# Side-chain requirements for an antibody Fv against a bacterial DUF433 domain-containing protein

A surface that mixes nonpolar and charged groups poses a double problem: a binder must cover the hydrocarbon while finding partners for the polar atoms it shields from water. The site considered here, on a bacterial DUF433 domain-containing protein, is such a surface, formed by helices and loops. Each reported effect rests on a prediction model's assessment of the interface, so both structures and outcomes are computed, not measured.

Target sequence: METTLLNRITNNPAILTGKPVIRGMRISVEQILKMLARGISHEDILEEFPLLEDDDIKACLVYAANMISHDVERA

Starting Fv: VH: QVQLVQSGAEVKKPGASVKVSCKAFGYLFLARAIHWVRQAPGQGLEWVGWIDPIDGETNYAQKFQGRVTMTRDTSISTAYMELSRLRSDDTAVYYCARSLNPGTALDIWGQGTMVTVSS VL: DIQMTQSPSSVSASVGDRVTIACRASESIYDNLNWYQQRPGKAPQLLIYAADNLESGVPSRFSGSGSGTDFTLTINSLQPEDFATYYCQQDFDLRSTFGGGTKLEIK

Binder residues carry the prefix H: (heavy chain) or L: (light chain), and target residues have none. Numbering runs sequentially along each chain and follows no antibody convention.

In the starting design, which is the first running best, CDR-H1 lies against Ile40, Glu48 and Phe49, and CDR-H2 meets Lys34, Met35 and Arg38. CDR-H3 reaches Leu16, while the light chain engages Ala14, Thr17 and Arg26.

## Tyrosine in place of H:Leu28

With tyrosine in place of H:Leu28 in CDR-H1, the modelled interface deteriorates sharply. Leucine rests against Ile40 and Glu48, and its backbone hydrogen-bonds to Glu48. Tyrosine keeps these contacts and also reaches Asp44, so no lost interaction explains the result.

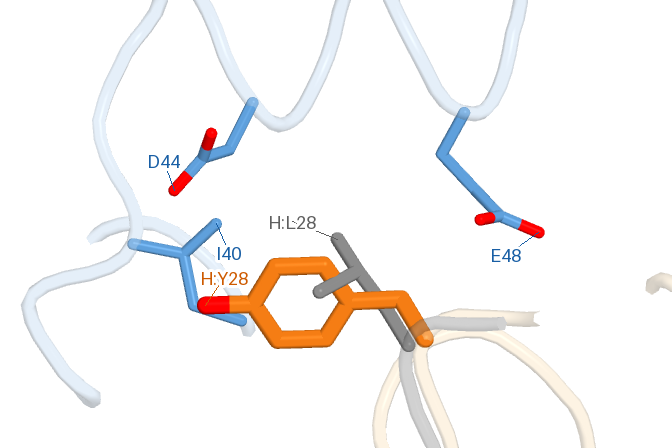
Tyrosine (orange) in place of H:Leu28 (gray), with target residues Ile40, Asp44 and Glu48 (blue). Each close-up shows one of several predicted models, with close polar atoms joined by dashes; the description keeps to bonds found in a majority of the models.

## Isoleucine in place of H:Leu28

Isoleucine at the same position scores about level with the running best, and leucine stays. Isoleucine has the same partners as tyrosine, which suggests that a branched aliphatic shape matters more than reaching Asp44.

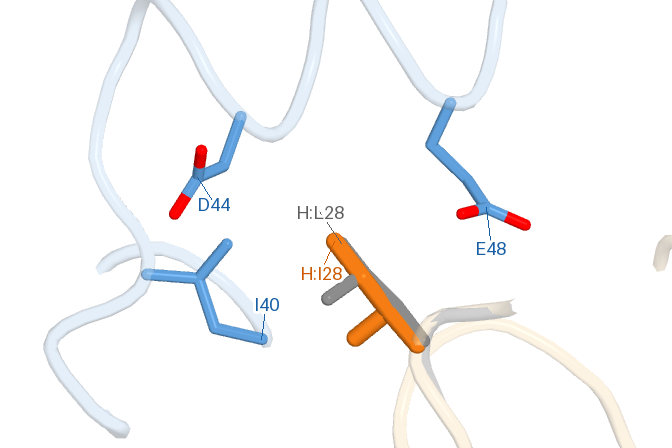
Isoleucine in place of H:Leu28, beside Ile40, Asp44 and Glu48.

## Valine in place of H:Leu100

Valine in place of H:Leu100 in CDR-H3 has a positive predicted effect and is carried forward. Leucine only grazes Gln31 and Phe49, whereas valine settles against Phe49, and neighbouring H:Asn101 gains a hydrogen bond to Ser28. The shorter side chain may let the loop sit more snugly.

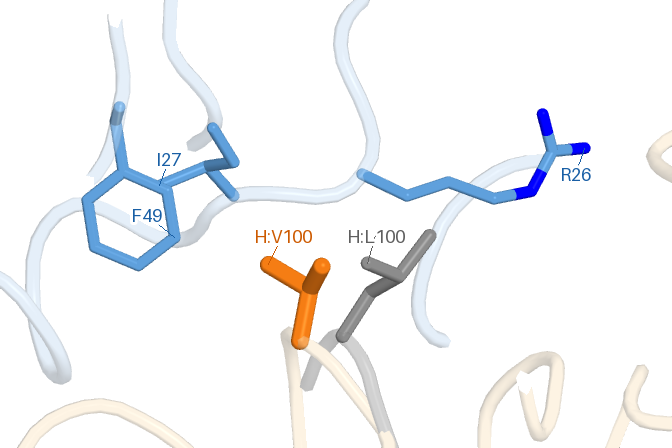
Valine in place of H:Leu100, with Arg26, Ile27 and Phe49.

## Isoleucine in place of L:Phe92

The design with isoleucine in place of L:Phe92 in CDR-L3 scores below the running best. Phenylalanine skims Pro13, Ala14 and Thr17, and isoleucine skims only Thr17. Nearby L:Leu94 also loses contact with Leu16 and Thr17, so the ring may help to position its loop.

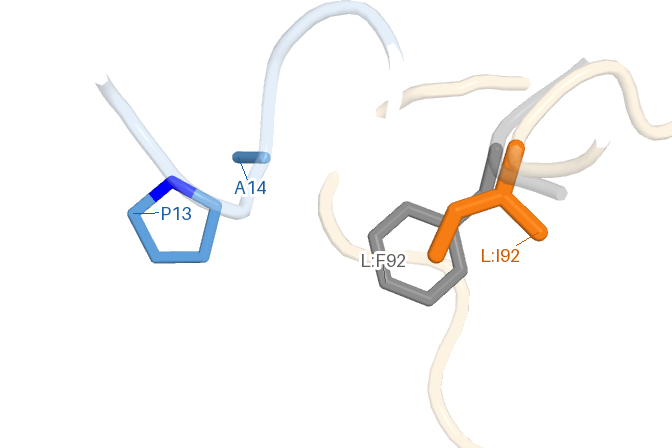
Isoleucine in place of L:Phe92, with Pro13 and Ala14.

## Tyrosine in place of H:Ile54

For tyrosine in place of H:Ile54 in CDR-H2, the predicted effect is strongly negative. Isoleucine fits against Lys34, Met35 and Arg38, with a hydrogen bond between its backbone and Arg38. Tyrosine loses both that bond and the Met35 contact, probably because its long ring cannot nestle as closely against the helix.

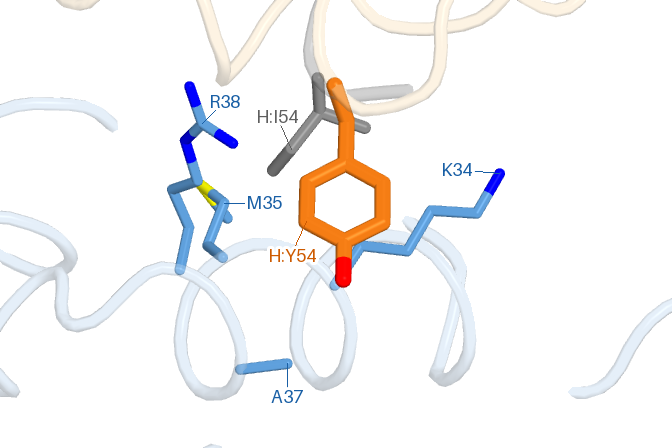
Tyrosine in place of H:Ile54, with Lys34, Met35, Ala37 and Arg38.

## Lysine in place of H:Leu28

Lysine in place of H:Leu28 scores far below the running best. It keeps the Glu48 contacts and forms a salt bridge with Asp44, but leaves Ile40. A charge is costly to remove from water, and the new ion pair apparently does not repay the lost nonpolar contact.

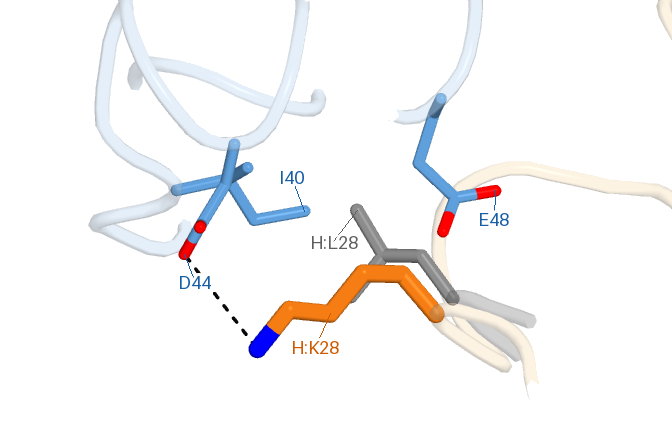
Lysine in place of H:Leu28, near Ile40, Asp44 and Glu48.

## Tyrosine in place of H:Arg32

With tyrosine in place of H:Arg32 in CDR-H1, the modelled interface improves, and the substitution joins H:Val100 in the running best. Arginine forms a salt bridge with Glu48, hydrogen-bonds to its backbone and touches Phe49. Tyrosine hydrogen-bonds to Glu48 and lies against both residues, so a ring with a polar tip plausibly suits this acidic and aromatic pair.

Shifts elsewhere may contribute. H:Asn101 trades its bond to Ser28 for bonds to Gln31 and the Arg26 backbone, and H:Thr104 meets Arg26, although H:Ala31 loses Glu48 and L:Leu94 loses Leu16.

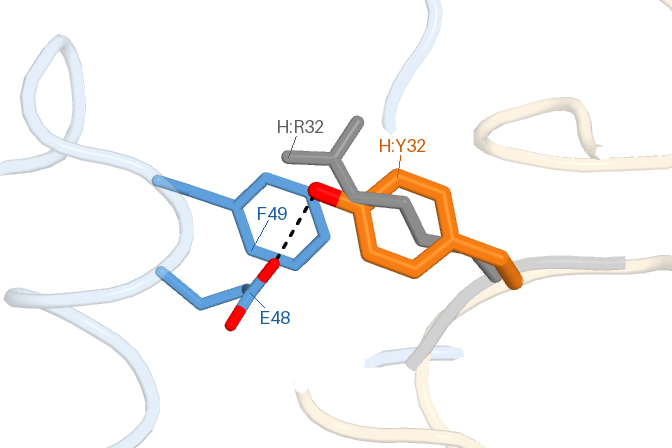
Tyrosine in place of H:Arg32, with Glu48 and Phe49.

## Serine in place of H:Asn101

Serine in place of H:Asn101 in CDR-H3 has a negative predicted effect. Contact with Leu16 survives, but the hydrogen bonds to Gln31 and the Arg26 backbone disappear. The hydroxyl is probably too short to span the partners that the amide links.

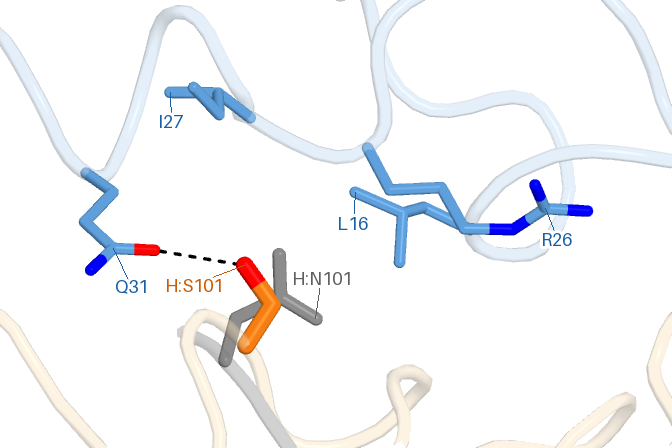
Serine in place of H:Asn101, with Leu16, Arg26, Ile27 and Gln31.

## Glutamate in place of L:Asp31

Glutamate in place of L:Asp31 in CDR-L1 has an essentially neutral predicted effect, and aspartate is retained. The salt bridge with Arg26 gives way to a glancing contact, which suggests that this ion pair contributes little.

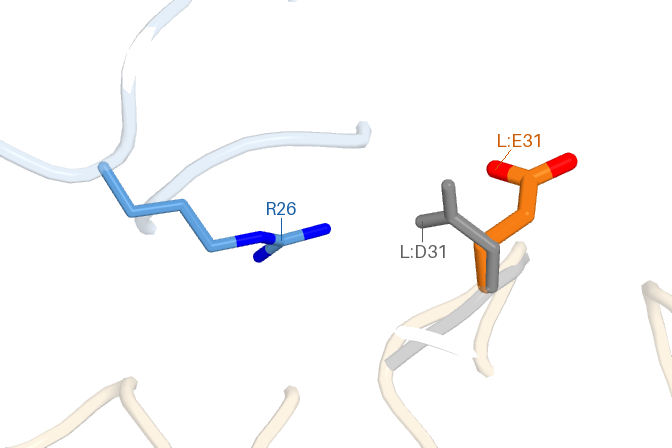
Glutamate in place of L:Asp31, beside Arg26.

## Phenylalanine in place of H:Val100

With phenylalanine in place of H:Val100, the design scores far below the running best. The ring keeps Phe49 and spreads over Ile27, Gln31 and Met35, but the hydrogen bond that valine's backbone by now makes to Gln31 is lost. Since leucine also scores below valine, the position seems to favour a compact residue over broader contact.

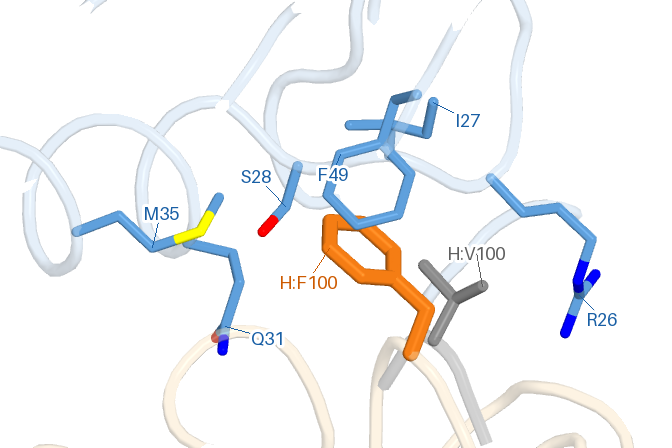
Phenylalanine in place of H:Val100, with Arg26, Ile27, Ser28, Gln31, Met35 and Phe49.

## Aspartate in place of L:Asn32

When aspartate stands in place of L:Asn32 in CDR-L1, the modelled interface deteriorates greatly. Asparagine hydrogen-bonds to Arg26 and the Ala14 backbone, whereas aspartate makes only a salt bridge with Arg26. The two are nearly the same size, so a likely cause is that a carboxylate cannot donate a hydrogen bond to a backbone carbonyl.

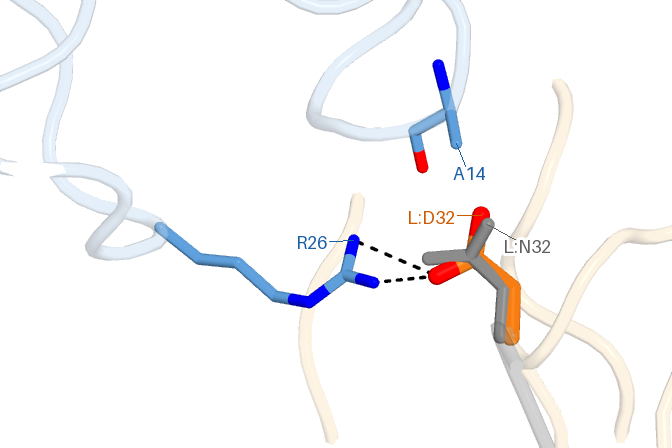
Aspartate in place of L:Asn32, with Ala14 and Arg26.

## Isoleucine in place of H:Ala31

Isoleucine in place of H:Ala31 in CDR-H1 scores below the running best. It adds Met35 and Glu48 to alanine's contact with Phe49, but the H:Leu28 backbone loses its hydrogen bond to Glu48. The extra bulk may displace the loop.

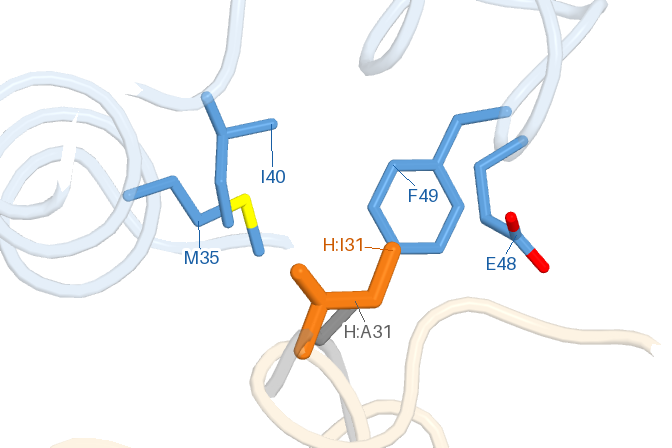
Isoleucine in place of H:Ala31, with Met35, Ile40, Glu48 and Phe49.

## Glutamine in place of H:Gly103

For glutamine in place of H:Gly103 in CDR-H3, the predicted effect is positive, and this design becomes the running best. Glycine makes only faint contact with Leu16 and Arg26. Glutamine lies against Leu16, and L:Phe92 now meets Thr17, so fuller coverage of this target loop probably accounts for the gain.

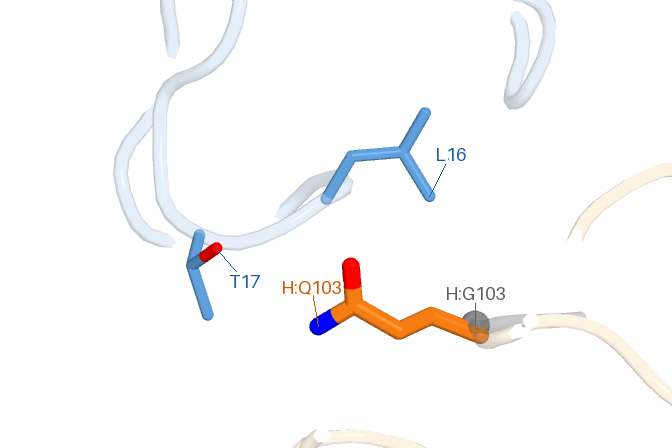
Glutamine in place of H:Gly103, with Leu16 and Thr17.

## Tyrosine in place of H:Thr104

With tyrosine in place of H:Thr104 in CDR-H3, the modelled interface deteriorates. Both side chains rest against Arg26, and the contacts leave the outcome of this trial unexplained.

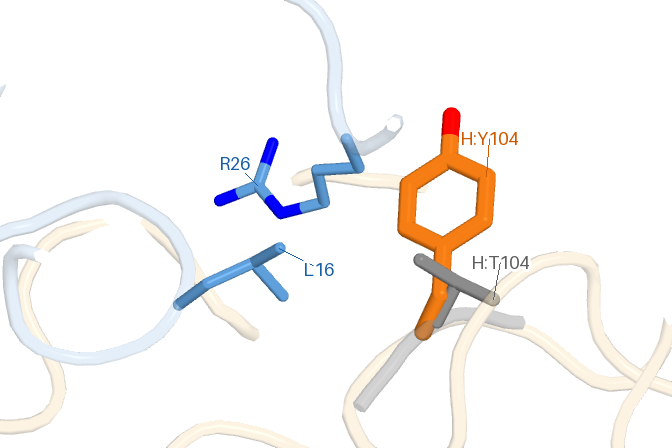
Tyrosine in place of H:Thr104, with Leu16 and Arg26.

## Threonine in place of H:Arg98

Threonine in place of H:Arg98, at the base of CDR-H3, has a strongly negative predicted effect. Arginine merely brushes Glu48, and threonine has no consistent target partner. The larger changes lie elsewhere: H:Ala31 and H:Val100 both lose Phe49, the backbone bond to Gln31 passes from H:Val100 to H:Ala31, and H:Glu57 pairs with Lys34 while approaching the like charge of Glu30. Arginine may therefore act indirectly, by organising the heavy-chain loops.

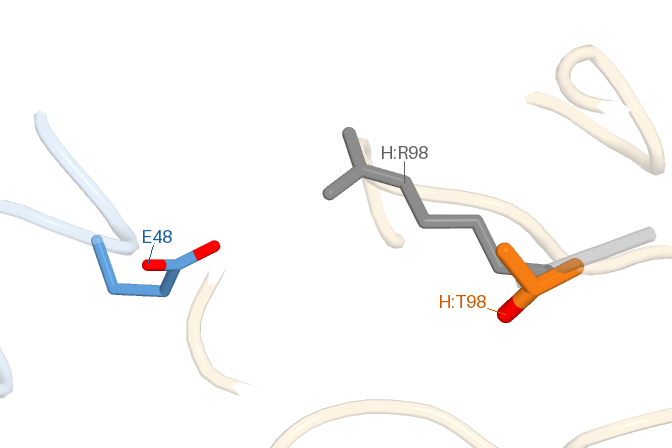
Threonine in place of H:Arg98, with Glu48.

## Methionine in place of L:Tyr30

Methionine in place of L:Tyr30 in CDR-L1 scores below the running best. Either residue covers Pro13 and Ala14, but with methionine H:Gln103 loses Leu16. A rigid ring may steady the fit against this target loop better than a flexible chain does.

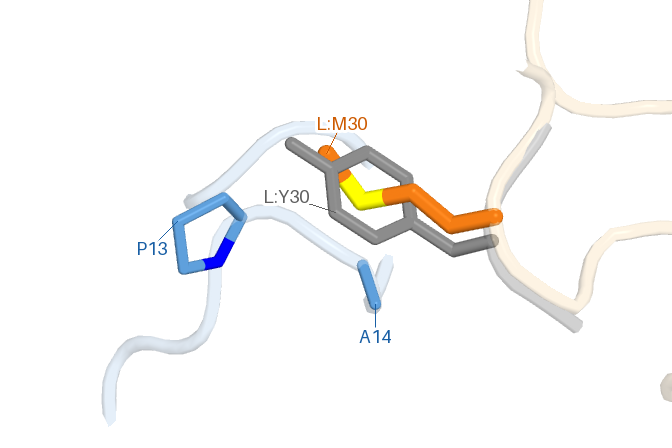
Methionine in place of L:Tyr30, with Pro13 and Ala14.

## Phenylalanine in place of H:Leu28

With phenylalanine in place of H:Leu28, the predicted effect is negative. The Glu48 contacts remain, but Ile40 is lost, and H:Leu30 parts from Arg38. Taken with the tyrosine, isoleucine and lysine trials, this suggests that the position calls for an aliphatic shape as well as hydrophobicity.

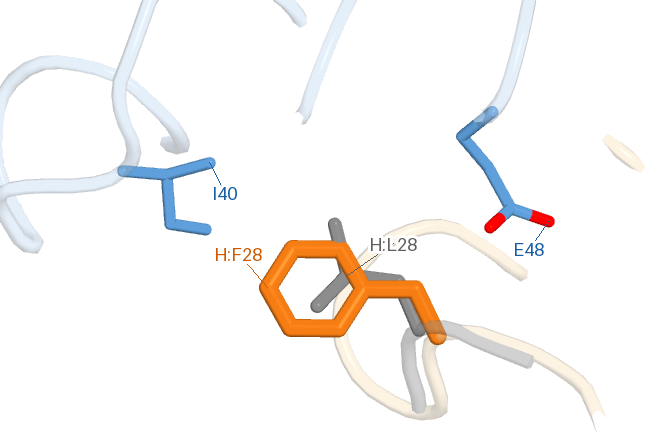
Phenylalanine in place of H:Leu28, beside Ile40 and Glu48.

## The resulting design

The best design overall combines valine in place of H:Leu100, tyrosine in place of H:Arg32 and glutamine in place of H:Gly103. It scores far above the starting design, and its interface is predicted with confidence.

Final Fv: VH: QVQLVQSGAEVKKPGASVKVSCKAFGYLFLAYAIHWVRQAPGQGLEWVGWIDPIDGETNYAQKFQGRVTMTRDTSISTAYMELSRLRSDDTAVYYCARSVNPQTALDIWGQGTMVTVSS VL: DIQMTQSPSSVSASVGDRVTIACRASESIYDNLNWYQQRPGKAPQLLIYAADNLESGVPSRFSGSGSGTDFTLTINSLQPEDFATYYCQQDFDLRSTFGGGTKLEIK

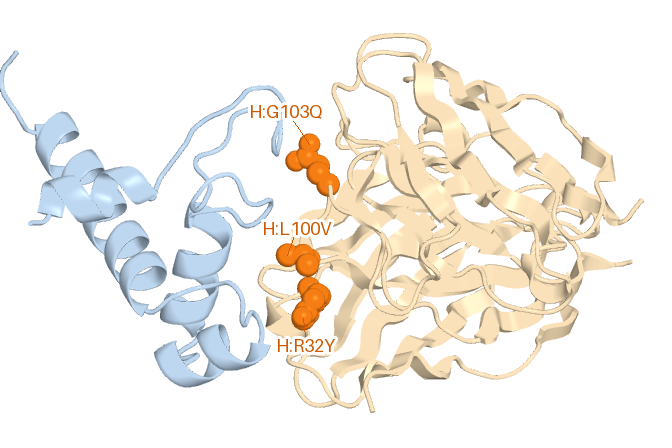
The whole final complex, with the target in pale blue, the binder in pale orange and the side chains that differ from the start as orange spheres.

## What the predictions favour at this site

Around Met35, Ile40 and Phe49, the predictions favour closely fitted aliphatic side chains: leucine or isoleucine at H:28, alanine at H:31, isoleucine at H:54 and valine at H:100. Aromatic rings are preferred at H:Tyr32, which engages both Glu48 and Phe49, and at L:Tyr30 and L:Phe92, along the loop from Pro13 to Thr17. On that loop, Leu16 is better served by a side chain that reaches it, as H:Gln103 does.

Among polar contacts, the best supported are the neutral amides of H:Asn101 and L:Asn32, each linking a target backbone group to a target side chain. H:Arg98 is worth keeping despite its slight contact, whereas L:31 accepts either acidic residue.

The predictions argue against aromatic rings at H:28, H:54, H:100 and H:104, against added bulk at H:31, and against salt bridges gained at the expense of nonpolar contact at H:28 or hydrogen bonding at L:32. Overall, they favour side chains that fit closely and preserve hydrogen bonds involving the backbone over those that simply touch more of the target.